The binder covers a patch made mostly of loops on its target, a bacterial translation initiation factor (the sequence may be just one domain of it). Hydrophobic side chains and exposed backbone run through this patch, with acidic residues on one side and an arginine on the other. The binder is a nanobody, numbered sequentially along its chain rather than by an antibody scheme. Nothing here has been made or tested, so every structure and binding effect is a prediction.

Target sequence: MSLKRLGGGKAVSIVTGLALETDDLKELCRLLKQKCGVGGTVKDFTIEIQGDKRTIIQTELEKKGFRVKLAGG

Starting nanobody: DVQLQESGGGLVQAGGSLRLSCAASGSLDDAAPVGWWRQAPGKEREFVARIMKDGDTKLADSVKGRFTISIDSAENTLALQMNRLKPEDTAVYYCFAQVYEPYWGQGTQVTVSS

The predicted pose of the binder on its target:
């Protein structure tokens, strides 16, 4: 999966490249929101987390056995 | 890159069984999740089953109790055992394996006649 940040004001961390069904994505999003202490949502098979939380997100995803690439800025 | 090849599809009468196999060019032990989706004509792809890295499995409600998903690490294959097949199970079945990105097989047709 790929992890990037959107620019242009408020930062958003984006997790893409997941072959998980919707309920799995929602549960993963819930975990990431809890670990990051911020809001987030599932959209079009991606997970969006408020702020630049890429380090925390990568750590938690790797704990669950995912391979994570940082992409973009 | 991982190349995936499904086999085991075919025509079967309702109530019958089939076993699908998915051979992978790279180690399935390095992939998570691995699993199956299916697509019937004119419908969106539907989740069937997946296995997480820690071995946690999930099946769609529509196939629970009838389908079983497994990995054979020695043969490096992903399998889907399909029992008590129904006409509603008719679809092309695609295996997938996720490393950094998901990789998909070409699909195998399963047709369940009444």

At the start, the binder's P33 and M52 rest on the target's F66, with P33 also touching L20. Binder R50 and K58 form salt bridges with target D24, K58 also reaches E21, and binder D30 pairs with target R67. CDR3 covers the target's G17 and A19 and extends to its N-terminus. Each variant is built on, and compared with, the best design so far: the working design.

## Variant 1: positions 30, 96 and 101

The mutations are D to L at position 30 in CDR1, and F to I at 96 and E to L at 101 in CDR3. So here's the deal with this variant: it is predicted to bind the target worse.

L30 only grazes the target's R67, where aspartate made a salt bridge, and L101 gives up a hydrogen bond to the target's S2. I96 still sits against the target's A19. Trading polar contacts for idle hydrophobic side chains may be the cost, but the three effects can't be separated.

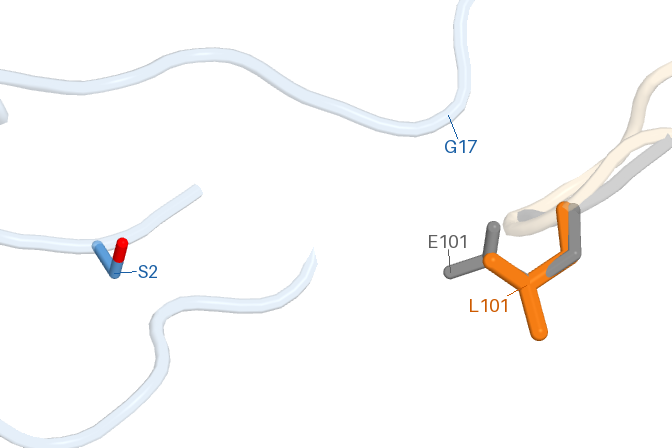
E to L at position 101 near the target's S2 and G17, with the old side chain in gray, the new one in orange and target residues in blue. The close-ups each come from a single predicted structure, whose polar contacts are dashed; the discussion ignores those that don't recur across predictions.

## Variant 2: position 96

For F to L at position 96 alone, the predicted affinity improves on the working design.

Leucine packs against the target's A19, as phenylalanine did. Binder W37, in the framework, gains contact with the target's L20, while binder P102 loses A19. The smaller side chain may let the surfaces settle together more comfortably. L96 joins the working design.

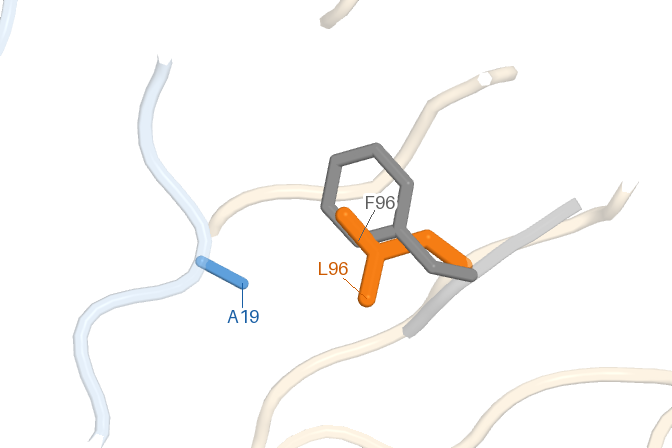
F to L at position 96, beside the target's A19.

## Variant 3: position 52

With M to W at position 52 in CDR2 as its only change, the binder is expected to fall far short of the working design.

Methionine touches the target's L20 and F66. Tryptophan keeps F66 and reaches K64, but loses L20. Binder K53 also leaves the target's G65, and binder K58 swaps its salt bridge from D24 to D23. The big ring seems to fit poorly among these neighbors.

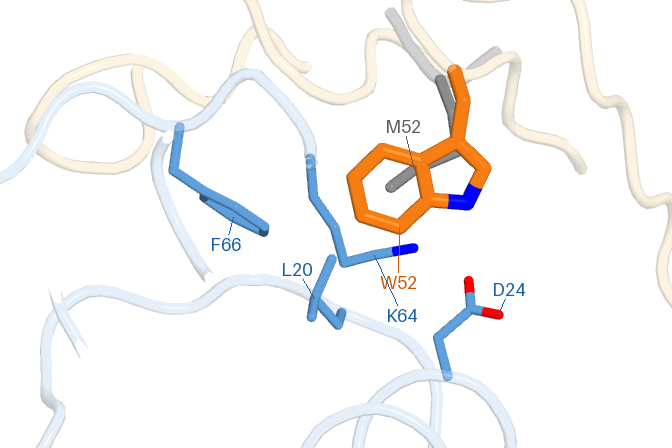
M to W at position 52, with the target's L20, D24, K64 and F66.

## Variant 4: position 52

For M to Y at position 52, the model expects binding to fall.

Tyrosine holds only the target's F66, and binder K53 and K58 shift as they did with tryptophan. Both aromatic variants let go of the target's L20, which suggests that this hydrophobic contact matters. M52 stays.

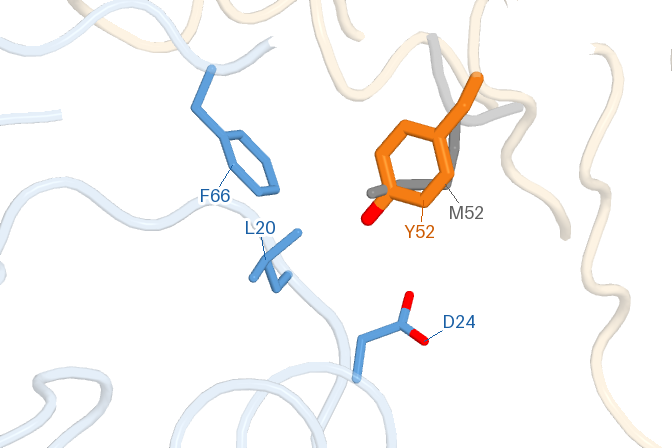
M to Y at position 52, with the target's L20, D24 and F66.

## Variant 5: position 100

With Y to G at position 100 in CDR3, engagement with the target likely remains steady.

Tyrosine lies against the target's R67, V68 and K69, and its backbone hydrogen-bonds to the backbone of M1. Glycine keeps only that bond. Elsewhere, binder D30 loses its salt bridge and W37 loses the target's L20, while binder A32 and Q98 gain packing. The ring appears dispensable, but the working design is unchanged.

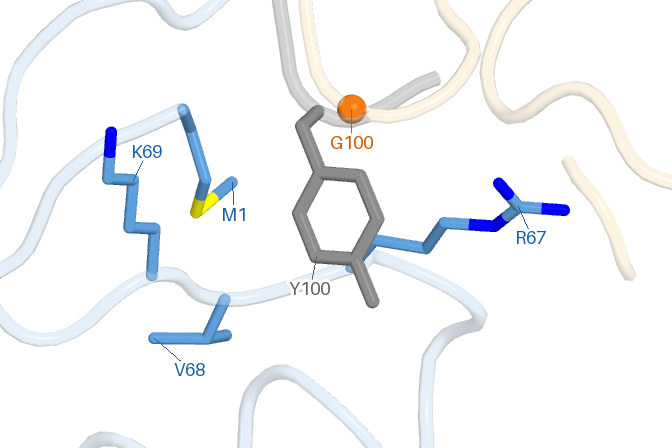
Y to G at position 100, with the target's M1, R67, V68 and K69.

## Variant 6: positions 53, 58 and 100

This variant combines K to P at position 53 and K to D at 58, both in CDR2, with Y to S at 100. It is predicted to lose a great deal of affinity.

The model can't place it reliably on the target, so its contacts are unknown. Binder K58 had paired with the target's E21 and D24, and an aspartate there would plausibly repel them. Proline could also distort CDR2, where K53 touched the target's G65. No single mutation can be blamed.

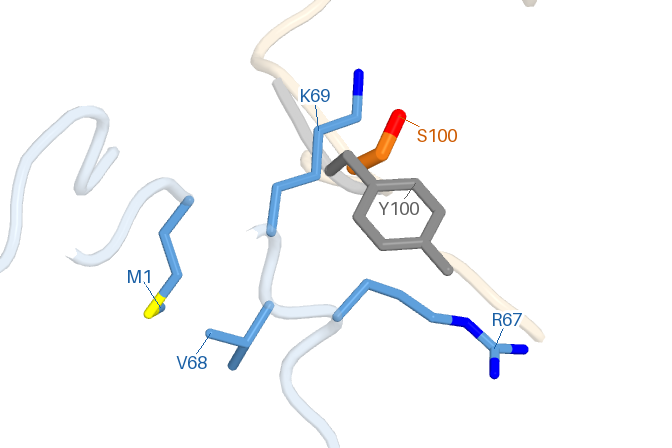
Y to S at position 100, with the variant laid onto the earlier design's pose beside the target's M1, R67, V68 and K69.

## Variant 7: positions 30, 96 and 100

Here we have D to N at position 30, L to A at 96 and Y to F at 100. The deal this time is much worse predicted binding.

N30 replaces the salt bridge to the target's R67 with hydrogen bonds and packing. Alanine at 96 appears too short to hold the target's A19. F100 keeps tyrosine's packing but loses the backbone bond to the target's M1. Any of these could contribute.

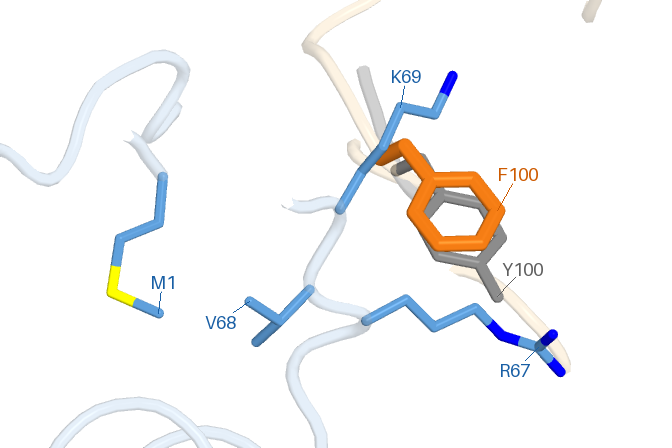
Y to F at position 100, with the target's M1, R67, V68 and K69.

## Variant 8: positions 33, 58 and 101

The mutations are P to Y at position 33 in CDR1, K to Y at 58 and E to D at 101. Computed affinity shows a steep decline from the working design.

No trustworthy pose emerges. Tyrosine may be too bulky where proline met the target's L20, and removing binder K58 again takes a positive charge away from the target's acidic residues. Binder E101 was only brushing the target, so it had little contact to lose.

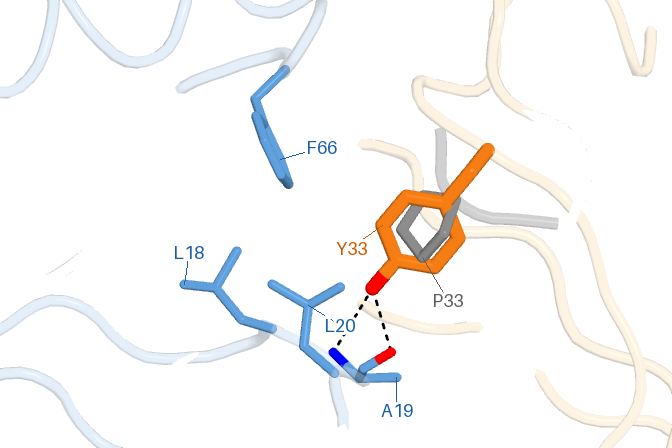
P to Y at position 33, with the target's L18, A19, L20 and F66.

## Variant 9: positions 33, 52 and 99

As long as P to V at position 33, M to W at 52 and V to E at 99 come together, the binder is expected to outbind the working design.

V33 touches the target's F66 as well as L20. W52 now spans the target's L20, D24, K64 and F66, keeping the L20 contact it lost in variant 3. In CDR3, where valine hardly met the target, E99 packs against R67 and makes a backbone-to-backbone hydrogen bond with it. Binder D30 loses its salt bridge to that arginine.

Binder K53 and K58 shift as in variant 3, so those shifts alone probably don't explain the earlier drop. Valine may help tryptophan seat itself, or E99 may supply the gain. All three mutations are carried forward.

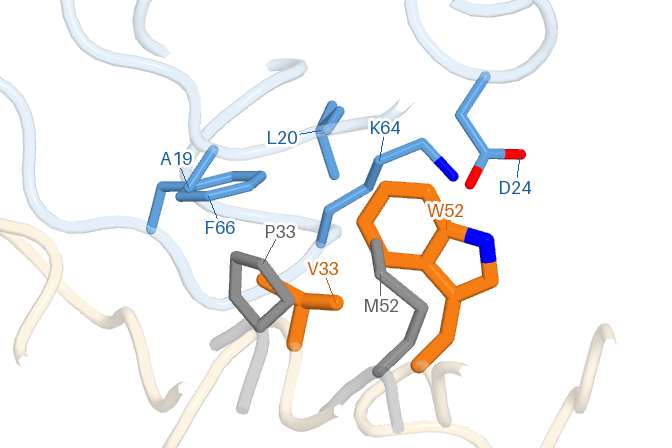
M to W at position 52 and P to V at position 33, with the target's A19, L20, D24, K64 and F66.

## Variant 10: position 56

For D to S at position 56 in CDR2, the model expects binding to hold.

Neither side chain makes lasting contact with the target, so the change probably goes unnoticed at the interface. D56 stays.

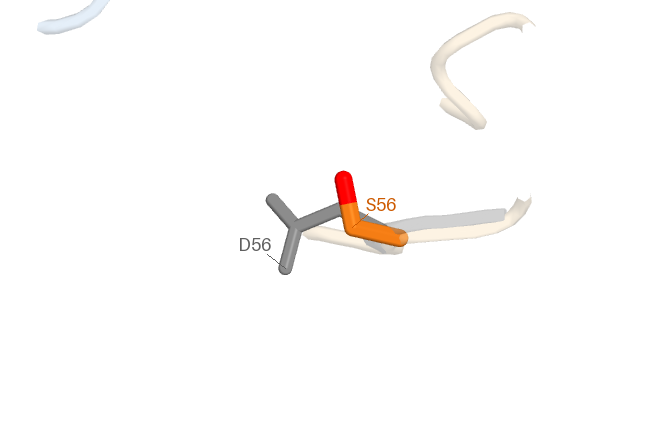
D to S at position 56, with no target residue close enough to draw.

## Variant 11: position 100

With Y to G at position 100 in the updated working design, engagement with the target likely intensifies.

By now, tyrosine packs against the target's R67 and K69 but has lost its backbone bond to M1. Glycine restores it, perhaps because its flexibility lets the loop adjust. That could explain the difference from variant 5, where the bond was already in place. G100 is kept, and in this design binder E99 also forms a salt bridge with the target's R67.

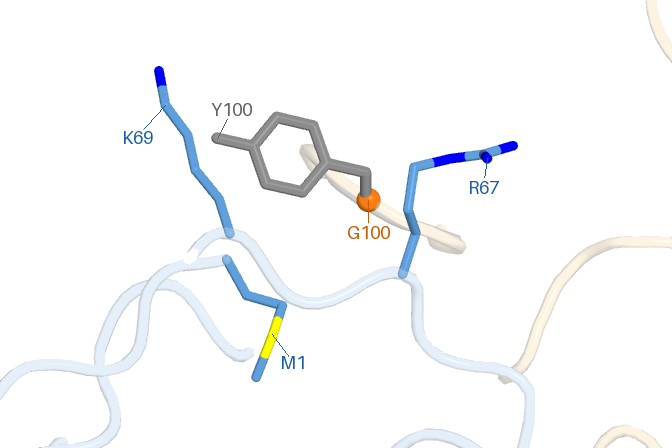
Y to G at position 100, with the target's M1, R67 and K69.

## Variant 12: position 99

The variant with E to D at position 99 is predicted to keep its affinity.

Aspartate retains the backbone bond and salt bridge to the target's R67. Packing against that arginine is lost, as is binder W52's contact with the target's K64, at no apparent cost. E99 stays.

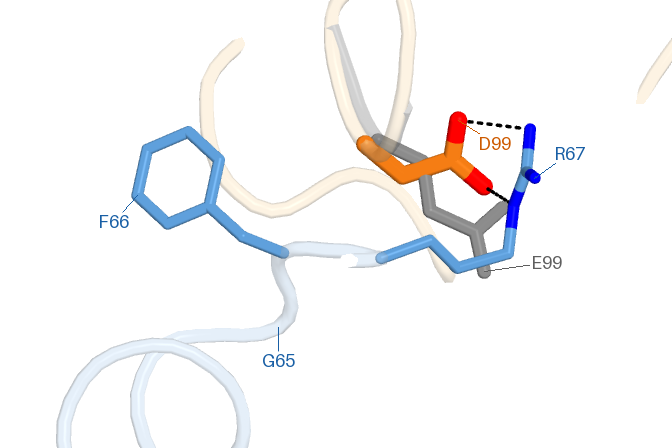
E to D at position 99, with the target's G65, F66 and R67.

## Variant 13: positions 99, 100 and 102

CDR3 takes E to D at position 99, G to R at 100 and P to F at 102. Here's the deal: predicted binding is far worse.

R100 loses the backbone bond to the target's M1 and puts a positive charge beside its R67, while D99 makes no salt bridge. F102 covers the target's G17 as well as A19. Since D99 alone was tolerated, suspicion falls on the other two, with charge repulsion a plausible cause.

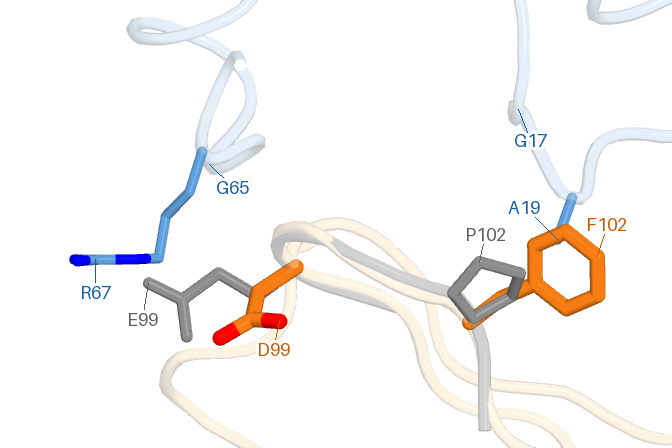
E to D at position 99 and P to F at position 102, with the target's G17, A19, G65 and R67.

## Variant 14: position 56

For D to S at position 56, now alongside G100, predicted affinity shows no real departure from the working design.

The position still has no steady partner on the target, and the mutation is not kept.

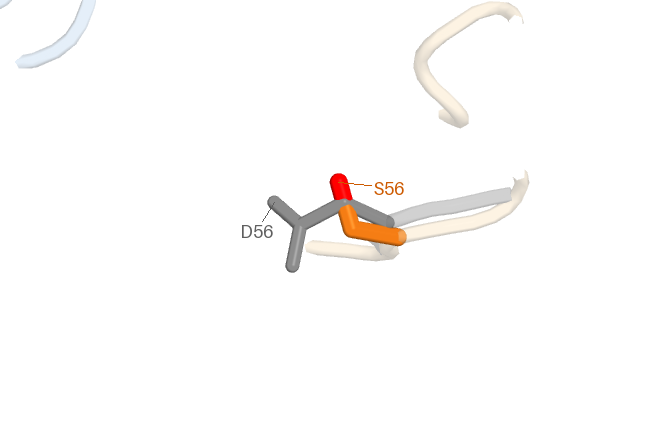
D to S at position 56, with no target residue near enough to show.

## Variant 15: position 100

As long as G to P at position 100 is included, the binder is expected to trail the working design by a wide margin.

Proline touches the target's R67, but the backbone bond to M1 disappears, along with binder E99's backbone bond to R67. Proline has no amide hydrogen to donate and restricts the backbone, so it probably denies the loop the shape both bonds need.

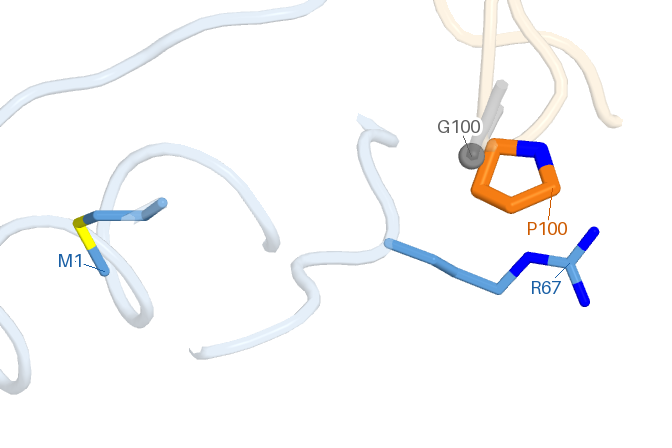
G to P at position 100, with the target's M1 and R67.

## Variant 16: position 99

For E to Q at position 99, the model expects binding to stay about level.

Glutamine keeps the backbone bond to the target's R67 and replaces the salt bridge with a hydrogen bond. A negative charge therefore seems optional here. E99 stays.

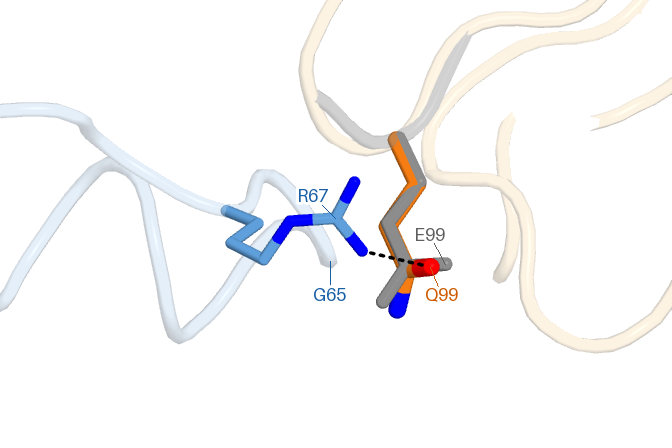
E to Q at position 99, with the target's G65 and R67.

## What this target wants

The best design is variant 11, which carries V33, W52, L96, E99 and G100. It has a confidently modelled interface and is predicted to bind far better than the starting nanobody.

Final sequence: DVQLQESGGGLVQAGGSLRLSCAASGSLDDAAVVGWWRQAPGKEREFVARIWKDGDTKLADSVKGRFTISIDSAENTLALQMNRLKPEDTAVYYCLAQEGEPYWGQGTQVTVSS

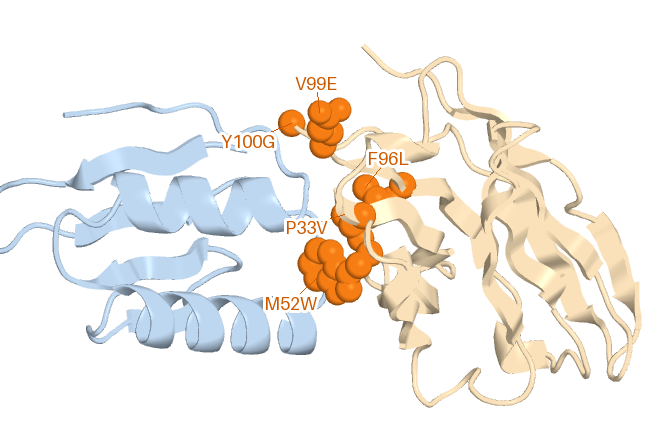
The whole final complex, with the target in pale blue, the binder in pale orange and side chains that differ from the start as orange spheres.

The predictions favor hydrophobic cover for the target's A19, L20 and F66. Leucine suits binder position 96 better than phenylalanine. Tryptophan at 52 is favored in company with V33 and E99, where it reaches both L20 and F66, but an aromatic ring introduced there alone is not.

Along the target's acidic edge, the modelled interface uses binder R50 against D24 and K58 against E21 and D23, with framework W37 and F47 packing on E21. Both variants that replace K58 lose a reliable pose, though each carries other mutations.

In CDR3, the predictions favor hydrogen bonds to the target's backbone: from binder Q98 to G17 and A19, from position 99 to R67, and from G100 and E101 to M1. Position 99 accepts E, D or Q, while 100 does best as glycine. Avoid proline at 100, and be wary of a positive charge there beside the target's R67.